The target is Phasin, from Alphaproteobacteria; the chain used here may be a single domain of it.

Target sequence: MSEAIDTSLSKSRSKAAAQPAAFEMPKFELPNFEIPKMEIPAAFREIAEKSVSQAKETYEKMKSAAEEATDVLEDTYAAASKGASDYGLKVIEAARANTNAAFDFATQLMTVKSLSEMVELSTAHTRKQFEALATQSKELAAIAQKVATDSAEPVKESFGKVFKKVA

Starting binder, a 71-residue minibinder and the first incumbent: SSAEEILEELMNAQGALDDFAFNLALDAMARGGASPEMIREFRRAFREQQRRILSDPDVLKELLRKARETQ

Modelled complex:
Amino acid sequence: MSEAIDTSLSKSRSKAAAQPAAFEMPKFELPNFEIPKMEIPAAFREIAEKSVSQAKETYEKMKSAAEEATDVLEDTYAAASKGASDYGLKVIEAARANTNAAFDFATQLMTVKSLSEMVELSTAHTRKQFEALATQSKELAAIAQKVATDSAEPVKESFGKVFKKVA
Amino acid sequence: SSAEEILEELMNAQGALDDFAFNLALDAMARGGASPEMIREFRRAFREQQRRILSDPDVLKELLRKARETQ
């Protein structure tokens, strides 16, 4: 009875641990005995139980340390990542708008009946898009400048390195 | 400098999008019965227009100057 339950839980953990999670861990295979079940004298059982308990304790310590390190990384990135998020959202908005404009252009092309109509349509599309792109570039540059300014006040090395790398 | 670099990247990306959309429309026209001569003339005129616009750095400077004047 308890053996079936232990085996099920152990396999469940083993499979979850084997999947590439957020950080590709589980690096250690489960304590690999998975509790030997054969005719084991009480002395061997005690040794196996201590080994499993020590492995569990080590695992819990490593898990706690990893969680603490993850929390610190999240707090460290919170202030800097807002600027990167704002920029990325604006890039995605621009890409969506510009892609839609290109498909609108293609749709309008289906109605032209002459070369001169095609040239006029293409010219109008290009002018419209160039004004949109100039506005988009100004907006993106403003976000990048604001992030650089806001990050420079606290002078965070990682933030400064990120923006210098992009520039 | 940052706005100029971003605008150049946006113009290159828009050119690629427009090229894709244009060829998609030409393919649809060809399947709908447009003559090969019409398709060839459209493609030639569009390439020439894109080349003139996208290869001229003065166009970039003028667009940024106009953008500064609008709001």
């Amino acid at each position: 009875m308890s053996e079936a339950i232990d085996t099920s839980l152990s396999k469940s953990r083993s499979k979850a641990a084997a999947q590439p999670a957020a950080f590709e861990m589980p690096k250690f295979e489960l304590p690999n005995f998975e509790i030997p079940k054969m005719e084991i004298p009480a002395a061997f059982r005690e040794i196996a139980e201590k080994s499993v308990s020590q492995a569990k304790e080590t695992y819990e310590k490593m898990k706690s340390a990893a969680e603490e390190a993850t929390d610190v990384l999240e707090d460290t990135y919170a202030a800097a990542s807002k600027g990167a998020s704002d920029y990325g959202l604006k890039v995605i908005e621009a890409a969506r708008a510009n892609t839609n404009a290109a498909f609108d252009f293609a749709t309008q092309l289906m109605t032209v009946k002459s070369l001169s109509e095609m040239v006029e349509l293409s010219t109008a599309h290009t002018r419209k898009q160039f004004e949109a792109l100039a506005t988009q570039s100004k907006e993106l540059a403003a976000i990048a400048q604001k992030v650089a300014t806001d990050s420079a006040e606290p002078v965070k090395e990682s933030f400064g390195k990120v923006f210098k790398k992009v520039a | 400098s940052s706005a100029e670099e971003i605008l150049e990247e946006l113009m290159n990306a828009q050119g690629a999008l427009d090229d894709f959309a244009f060829n998609l429309a030409l393919d649809a026209m060809a399947r709908g019965g447009a003559s090969p001569e019409m398709i060839r003339e459209f493609r030639r005129a569009f390439r020439e227009q894109q080349r003139r616009i996208l290869s001229d750095p003065d166009v970039l400077k003028e667009l940024l100057r106009k953008a500064r004047e609008t709001q």

Everything below is computed, not measured: the structures are models, and the effect of each substitution is inferred from how favorably a structure prediction model scores the resulting interface.

The first step makes four substitutions, Ile6→Val/Leu10→Ser/Asp18→Tyr/Phe42→Tyr. In the binder's first helix, Ile6 packs against the target's Ser137, Leu140 and Ala141, Leu10 against Leu133, Gln136 and Ser137, and Asp18 hydrogen-bonds to His125. Phe42, in the second helix, covers Val112, Ser114, Leu115 and Met118. The variant scores far below the incumbent, which stays. Val6 loses steady contact and Ser10 keeps only a trace of Leu133, while Tyr18 and Tyr42 find new hydrogen bonds to the target's backbone. A likely reason is that small, polar serine cannot replace leucine's hydrophobic cover, though the four changes cannot be separated.

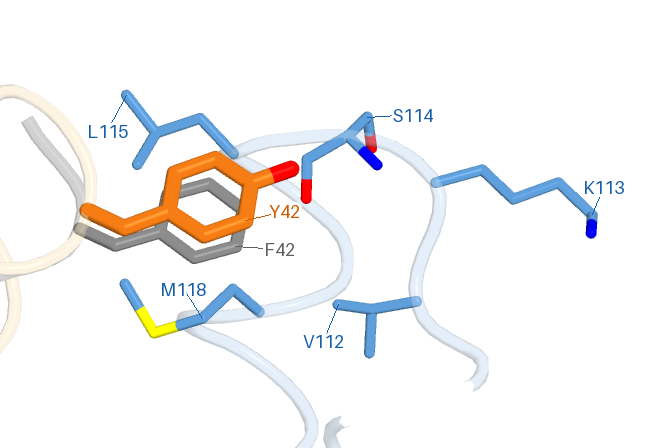
Phe42→Tyr in close-up, with the old side chain gray, the new one orange and the target's Val112, Lys113, Ser114, Leu115 and Met118 blue. Each close-up shows one of several predicted models, with close polar atoms joined by dashes; a bond that most other predictions lack is treated as absent in the text.

Next comes Ile6→Val/Ala45→Gly. Ile6 is as before, and Ala45, in the second helix, only grazes the target's Leu115 and Met118. This pair scores below the incumbent and is dropped. Val6 still packs on Ser137 and Leu140 but no longer on Ala141, and Gly45 grazes the same two residues. Valine is smaller than isoleucine and may cover less of the target, but neither substitution is tested alone.

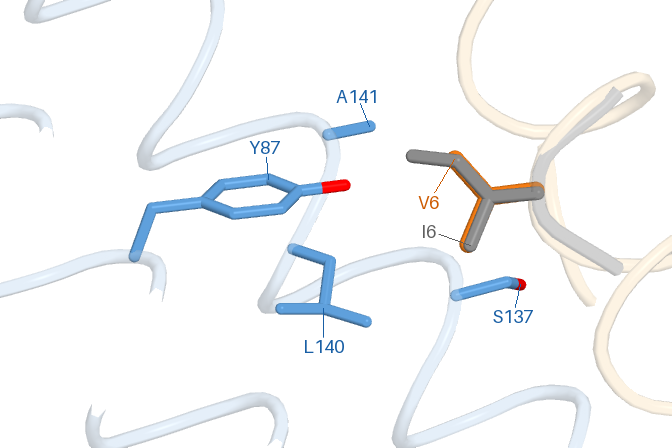
Ile6→Val beside the target's Tyr87, Ser137, Leu140 and Ala141.

The third step returns to position 6 with Ile6→Arg/Val59→Phe. Val59 opens the binder's third helix and packs on the target's Phe130. The pair scores above the incumbent, so Arg6 and Phe59 are both carried forward. Arg6 still packs on Ser137 and Leu140, and Phe59 now reaches Arg127 as well as Phe130. The larger aromatic ring probably covers more of the target here, but the pose also shifts, and the gain belongs to the pair.

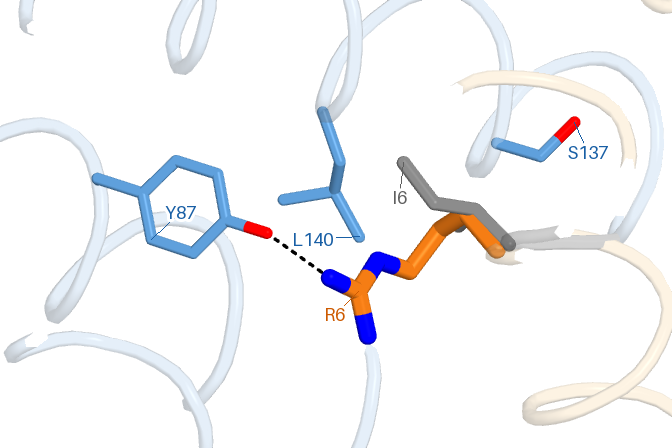
Ile6→Arg beside the target's Tyr87, Ser137 and Leu140, with the old binder laid onto the new pose.

The following step is Glu9→Met/Phe22→Tyr/Arg43→Leu/Ala45→Phe. Phe22, in the first helix, packs on the target's Phe105, Leu109 and Met118; Ala45 now packs on Leu115; Glu9 and Arg43 make no steady contact. The variant scores far below the incumbent. Tyr22 loses Met118, while Phe45 gains Met118 and Val119. The pose moves, and Gln14 loses its hydrogen bonds to the target's Gln129 and the backbone of Asn98. Tyrosine's added hydroxyl may sit poorly in so greasy a pocket, but Phe45's bulk could equally be at fault.

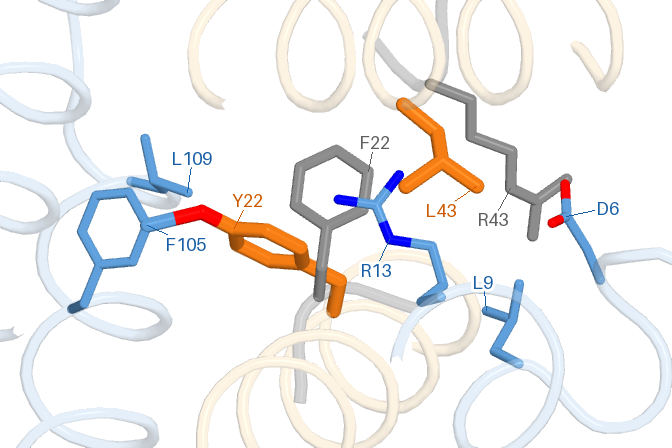
Phe22→Tyr and Arg43→Leu, with the target's Asp6, Leu9, Arg13, Phe105 and Leu109 and the old binder laid onto the new pose.

Step five makes Leu7→Ile/Glu41→Lys/Arg43→Phe/Ala45→Leu. Leu7 packs on the target's Leu133 and Ala134, Glu41 brushes Leu115, Ala45 packs on Leu115, and Arg43 touches nothing steadily. The result scores far below the incumbent. The model no longer places the binder reliably, so there are no new contacts to read and no way to single out one change.

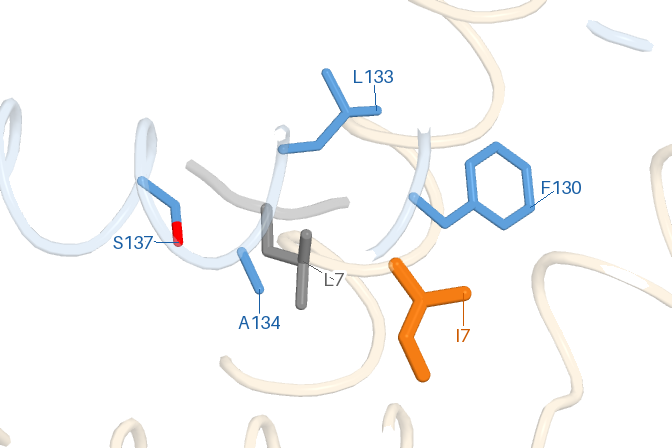
Leu7→Ile beside the target's Phe130, Leu133, Ala134 and Ser137, with the variant laid onto the earlier design's pose.

Now Asp18→Thr/Asp19→Glu/Asn23→Trp/Phe46→Asn. Asp18 still hydrogen-bonds to the target's His125, and Phe46, in the second helix, packs on Phe105, Met118 and Ser122; Asp19 and Asn23 have no steady contact. Again the score falls far below the incumbent's, and again the pose is too uncertain to interpret. Swapping Phe46 for small, polar asparagine would be expected to cost hydrophobic cover, yet the other three changes may matter too.

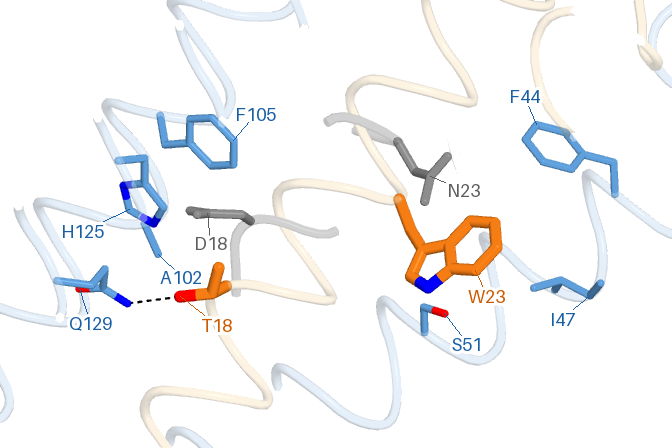
Asp18→Thr and Asn23→Trp, with the target's Phe44, Ile47, Ser51, Ala102, Phe105, His125 and Gln129.

The seventh step combines Leu10→Met/Gly15→Leu/Ala45→Gly/Lys66→Glu. Leu10 packs on the target's Leu133, Gln136 and Ser137, Ala45 on Leu115, and Lys66, in the third helix, on Ala134; Gly15 makes no steady contact. The combination scores above the incumbent, and all four substitutions are carried forward. Met10 keeps its predecessor's contacts, Leu15 now packs on Phe130, Gly45 merely grazes Met118 and Val119, and Glu66 adds a hydrogen bond to Thr135. New hydrophobic cover from Leu15 is a plausible contributor, but no single change is isolated.

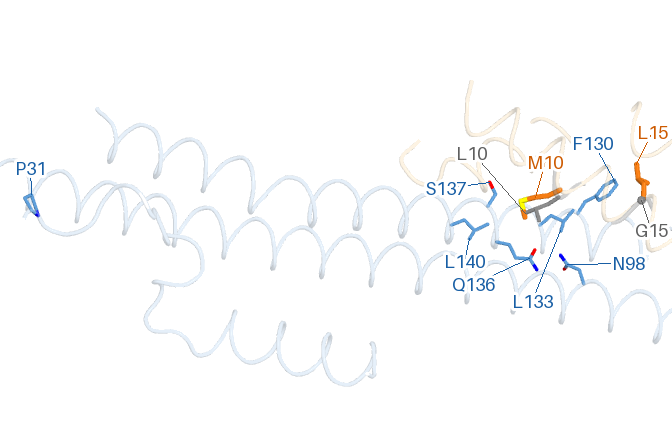
Leu10→Met and Gly15→Leu, with the target's Pro31, Asn98, Phe130, Leu133, Gln136, Ser137 and Leu140.

From this new incumbent, the next step tries Ala21→Leu/Glu69→Ser. Ala21 packs on the target's Ala102, and Glu69, near the binder's C-terminus, on Lys138. The score is practically level with the incumbent's, which is kept. Leu21 adds Phe103 to its contacts, whereas Ser69 hardly meets Lys138. Extra hydrophobic contact may be offset by the loss of a negative charge beside a lysine.

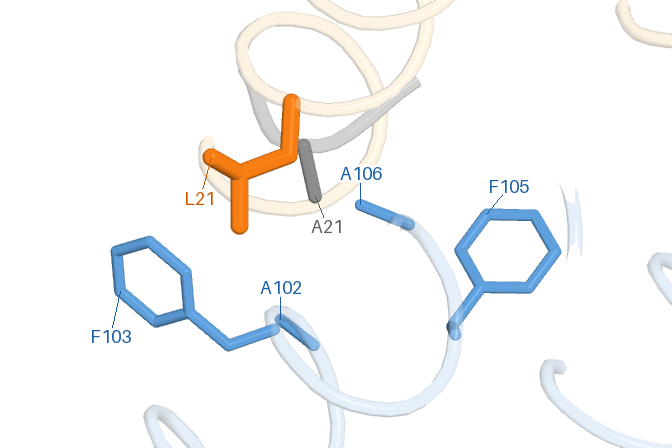
Ala21→Leu beside the target's Ala102, Phe103, Phe105 and Ala106.

Met11→Ile/Arg44→Glu follows. Met11 packs on the target's Phe130 and Leu133; Arg44 makes no steady contact. The pair scores about even with the incumbent and is not adopted. Ile11 holds Phe130 but lets go of Leu133, and Glu44 still touches nothing. One hydrophobic side chain replacing another probably explains the small effect.

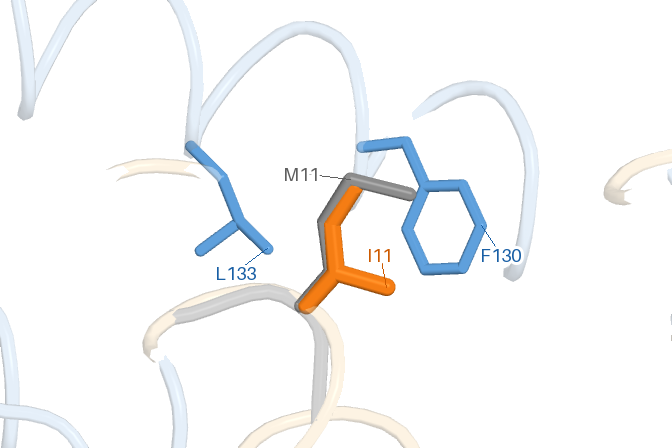
Met11→Ile beside the target's Phe130 and Leu133, with the old binder laid onto the new pose.

The tenth step is Leu17→Ile/Phe42→Lys. Leu17 packs on the target's Asn98 and Thr99, and Phe42 on Val112, Ser114, Leu115 and Met118. The variant scores far below the incumbent. Ile17 moves to Ala102, while Lys42 hydrogen-bonds to the backbone of Leu109, Met110 and Val112 and packs only on Met110. Those hydrogen bonds probably do not repay the lost aromatic cover, although Leu17→Ile and a shifted pose may contribute.

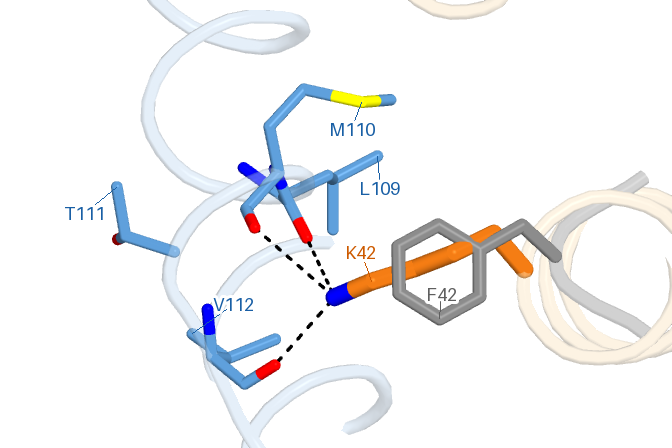
Phe42→Lys beside the target's Leu109, Met110, Thr111 and Val112, with the old binder laid onto the new pose.

Position 10 returns in Met10→Arg/Gln49→Asn. Met10 packs on the target's Leu133, Gln136 and Ser137; Gln49 packs on Ser122 and hydrogen-bonds to Thr126. This scores below the incumbent. Arg10 trades packing for hydrogen bonds to Gln136, Ser137 and the backbone of Leu133, and the shorter Asn49 bonds to Thr123 instead. A charged side chain is probably a poor exchange for hydrophobic contact with Leu133, but the two substitutions are not separated.

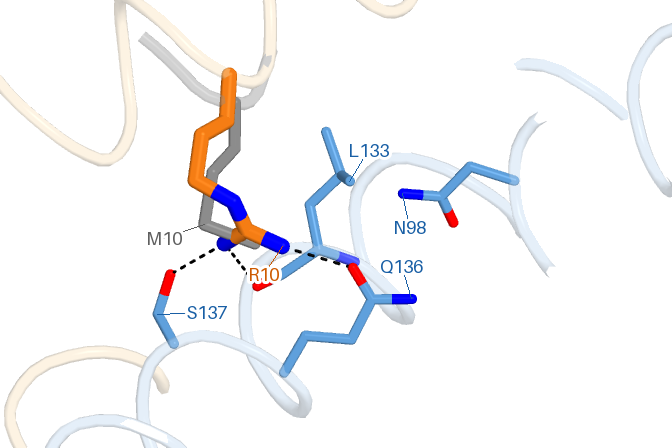
Met10→Arg beside the target's Asn98, Leu133, Gln136 and Ser137.

Next is Met11→Ile/Met29→His/Phe42→Trp/Leu63→Ala. Met11 and Phe42 are as described; Met29 packs on the target's Leu109 and Met110, and Leu63 on Phe130, Glu131 and Ala134. The score lands below the incumbent's. Trp42 keeps every contact of Phe42 and adds Lys113, but Ala63 retains only Glu131, and His29 loses its packing on Leu109. The trimmed hydrophobic cover at position 63 is a likely cost, though not an isolated one.

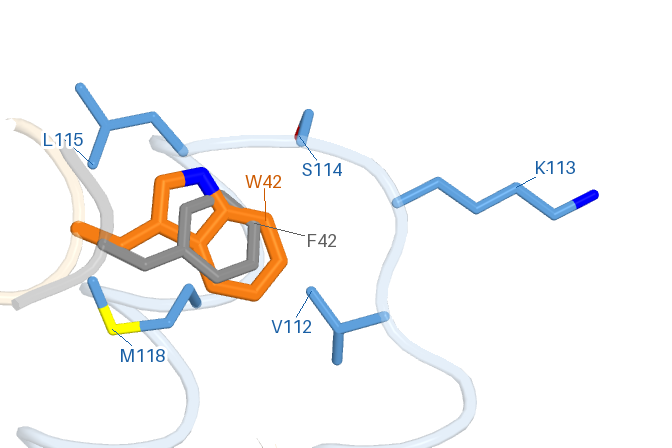
Phe42→Trp beside the target's Val112, Lys113, Ser114, Leu115 and Met118.

The next step changes Gln14→Met/Ala21→Val/Ala25→Val/Phe46→Leu. Gln14 hydrogen-bonds to the target's Gln129, Ala21 packs on Ala102, Ala25 on Ala106 and Leu109, and Phe46 on Phe105, Met118 and Ser122. The variant scores far below the incumbent and has no dependable pose. Methionine cannot replace glutamine's hydrogen bond, but the contacts cannot show which change does the damage.

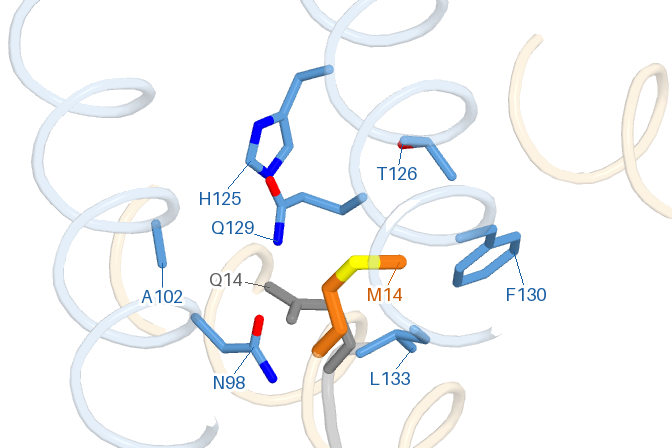
Gln14→Met, laid onto the earlier design's pose, with the target's Asn98, Ala102, His125, Thr126, Gln129, Phe130 and Leu133.

Asp18→Leu/Ile53→Pro comes next. Asp18 hydrogen-bonds to the target's His125, and Ile53, late in the second helix, packs on Thr123, Thr126, Arg127 and Phe130. The pair scores far below the incumbent, with no trustworthy placement. Proline tends to disrupt helices, a likely problem here, while leucine also removes the charge facing His125.

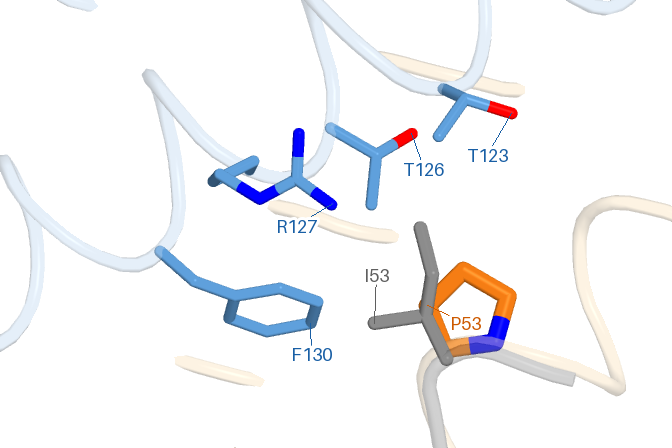
Ile53→Pro beside the target's Thr123, Thr126, Arg127 and Phe130.

Then Asp18→His/Gly45→Phe/Phe46→Pro/Glu66→Leu. Asp18 and Phe46 hold their usual contacts, Gly45 grazes the target's Met118 and Val119, and Glu66 packs on Ala134 and hydrogen-bonds to Thr135. The score is far below the incumbent's, and the pose is unreliable. Proline within a helix is again a reasonable suspect, but all four changes share the result.

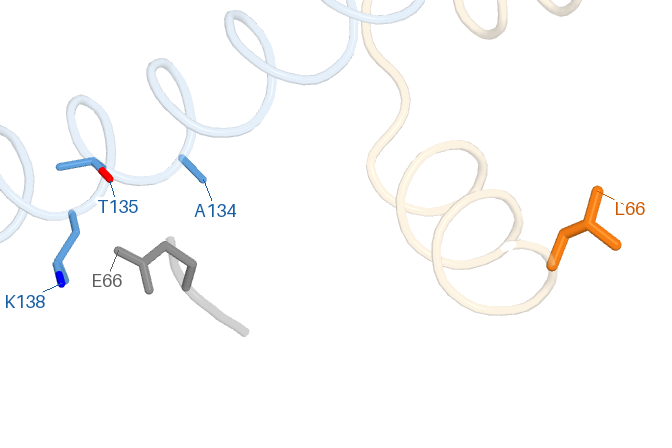
Glu66→Leu, laid onto the earlier design's pose, with the target's Ala134, Thr135 and Lys138.

The step after that is Ala3→Lys/Met10→Leu/Met11→Ala/Ala25→Tyr. Ala3 grazes the target's Ser137; Met10, Met11 and Ala25 pack as before. The variant scores below the incumbent. Leu10 preserves its contacts, Ala11 loses Leu133, and Tyr25 leaves Ala106 for Met110 and Val112. The pose shifts, and Arg6 gives up its hydrogen bond to Ser137 for one to Tyr87. Lost hydrophobic cover at position 11 may contribute.

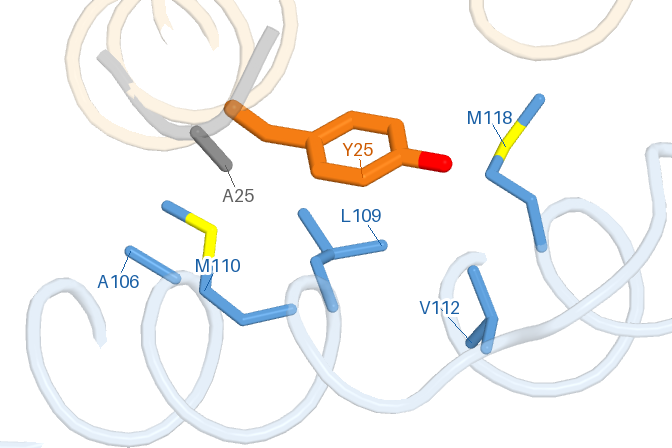
Ala25→Tyr beside the target's Ala106, Leu109, Met110, Val112 and Met118.

Ala25→Leu/Ala28→Ser tests the first helix again. Ala25 packs on the target's Ala106 and Leu109, and Ala28 on Met110. The score is nearly unchanged, and the incumbent stays. Leu25 swaps Ala106 for Val112, and Ser28 only skims Met110. The pose adjusts, with contacts both gained and lost, which may be why the balance hardly moves.

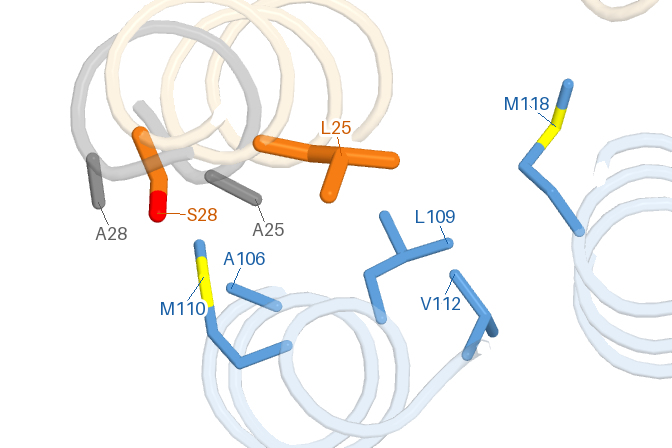
Ala25→Leu and Ala28→Ser, with the target's Ala106, Leu109, Met110, Val112 and Met118.

In Phe42→Trp/Gln49→Met, Phe42 packs on the target's Val112, Ser114, Leu115 and Met118, and Gln49 hydrogen-bonds to Thr126. The variant roughly ties with the incumbent and is not carried forward. Trp42 retains all four contacts, and Met49 replaces the hydrogen bond with packing on Val119, Ser122 and Thr123. A large aromatic side chain seems to be what position 42 needs.

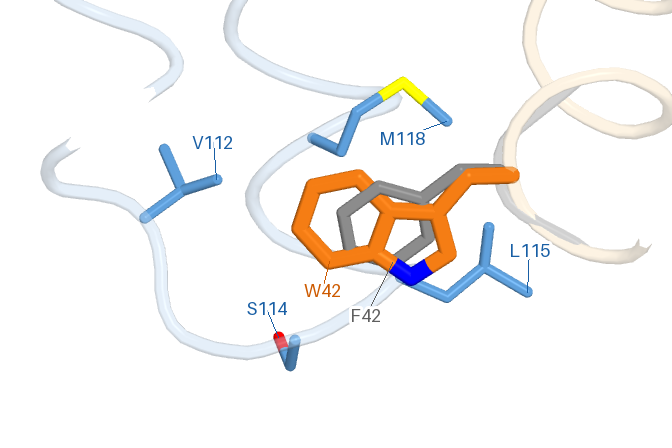
Phe42→Trp beside the target's Val112, Ser114, Leu115 and Met118.

The last step is Met11→Leu/Asp18→Glu. Met11 packs on the target's Phe130 and Leu133, and Asp18 hydrogen-bonds to His125. The pair scores below the incumbent. Leu11 keeps both contacts; Glu18 still packs on His125, but its hydrogen bond goes to Thr126, and Gln14 loses its own to Gln129. Glutamate's extra length may upset this polar patch, although the contacts do not settle the matter.

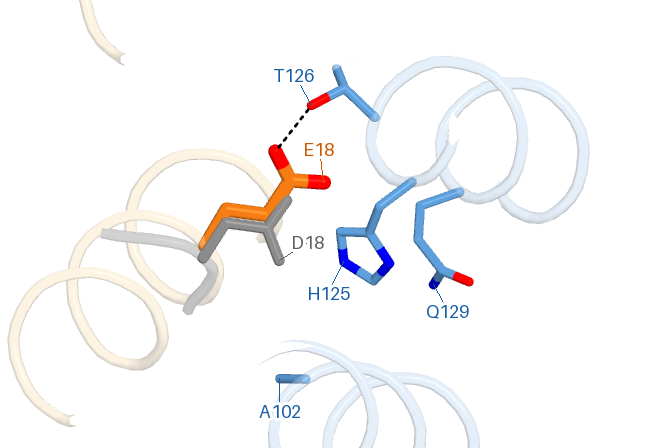
Asp18→Glu beside the target's Ala102, His125, Thr126 and Gln129.

The best design is therefore the incumbent set at the seventh step, which scores far above the starting design. It carries Ile6→Arg, Leu10→Met, Gly15→Leu, Ala45→Gly, Val59→Phe and Lys66→Glu.

Final binder: SSAEERLEEMMNAQLALDDFAFNLALDAMARGGASPEMIREFRRGFREQQRRILSDPDFLKELLREARETQ

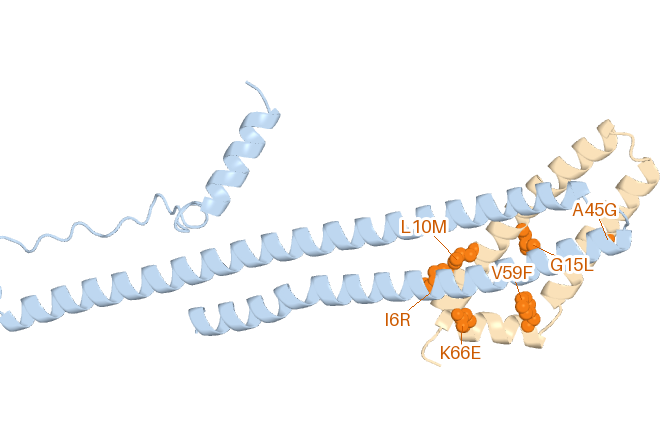
The whole final complex, with the target pale blue, the binder pale orange and the side chains that differ from the start shown as orange spheres.

Taken together, the predictions favor a binder that lays hydrophobic side chains along this target and places a few polar ones with care. Around the target's Phe130 and Leu133, they favor leucine at 7, 15 and 63, methionine at 10 and 11, isoleucine at 53 and phenylalanine at 59. Position 11 seems to accept isoleucine; serine or arginine at 10 appears in lower-scoring variants. Around Phe105, Leu115 and Met118, phenylalanine is favored at 22, 42 and 46. Tryptophan also looks workable at 42, whereas tyrosine and lysine there come with large losses.

Among polar positions, Asp18 facing the target's His125 is the one to keep: every replacement tried comes in a lower-scoring variant, even glutamate. Gln14 facing Gln129, Arg6 at Ser137 and Glu66 at Thr135 also belong to the favored interface, while Gln49 looks replaceable by methionine. Small residues suit the first helix at 21, 25 and 28, though leucine at 21 or 25 costs little. At 45, glycine is part of the best design, and phenylalanine or leucine appears only in variants that score far lower.

The predictions advise against proline within the second helix and against trading hydrophobic cover for scattered hydrogen bonds. Because every step changes several residues together, these are leanings for each position, not proofs, and whether any of these designs binds remains unknown.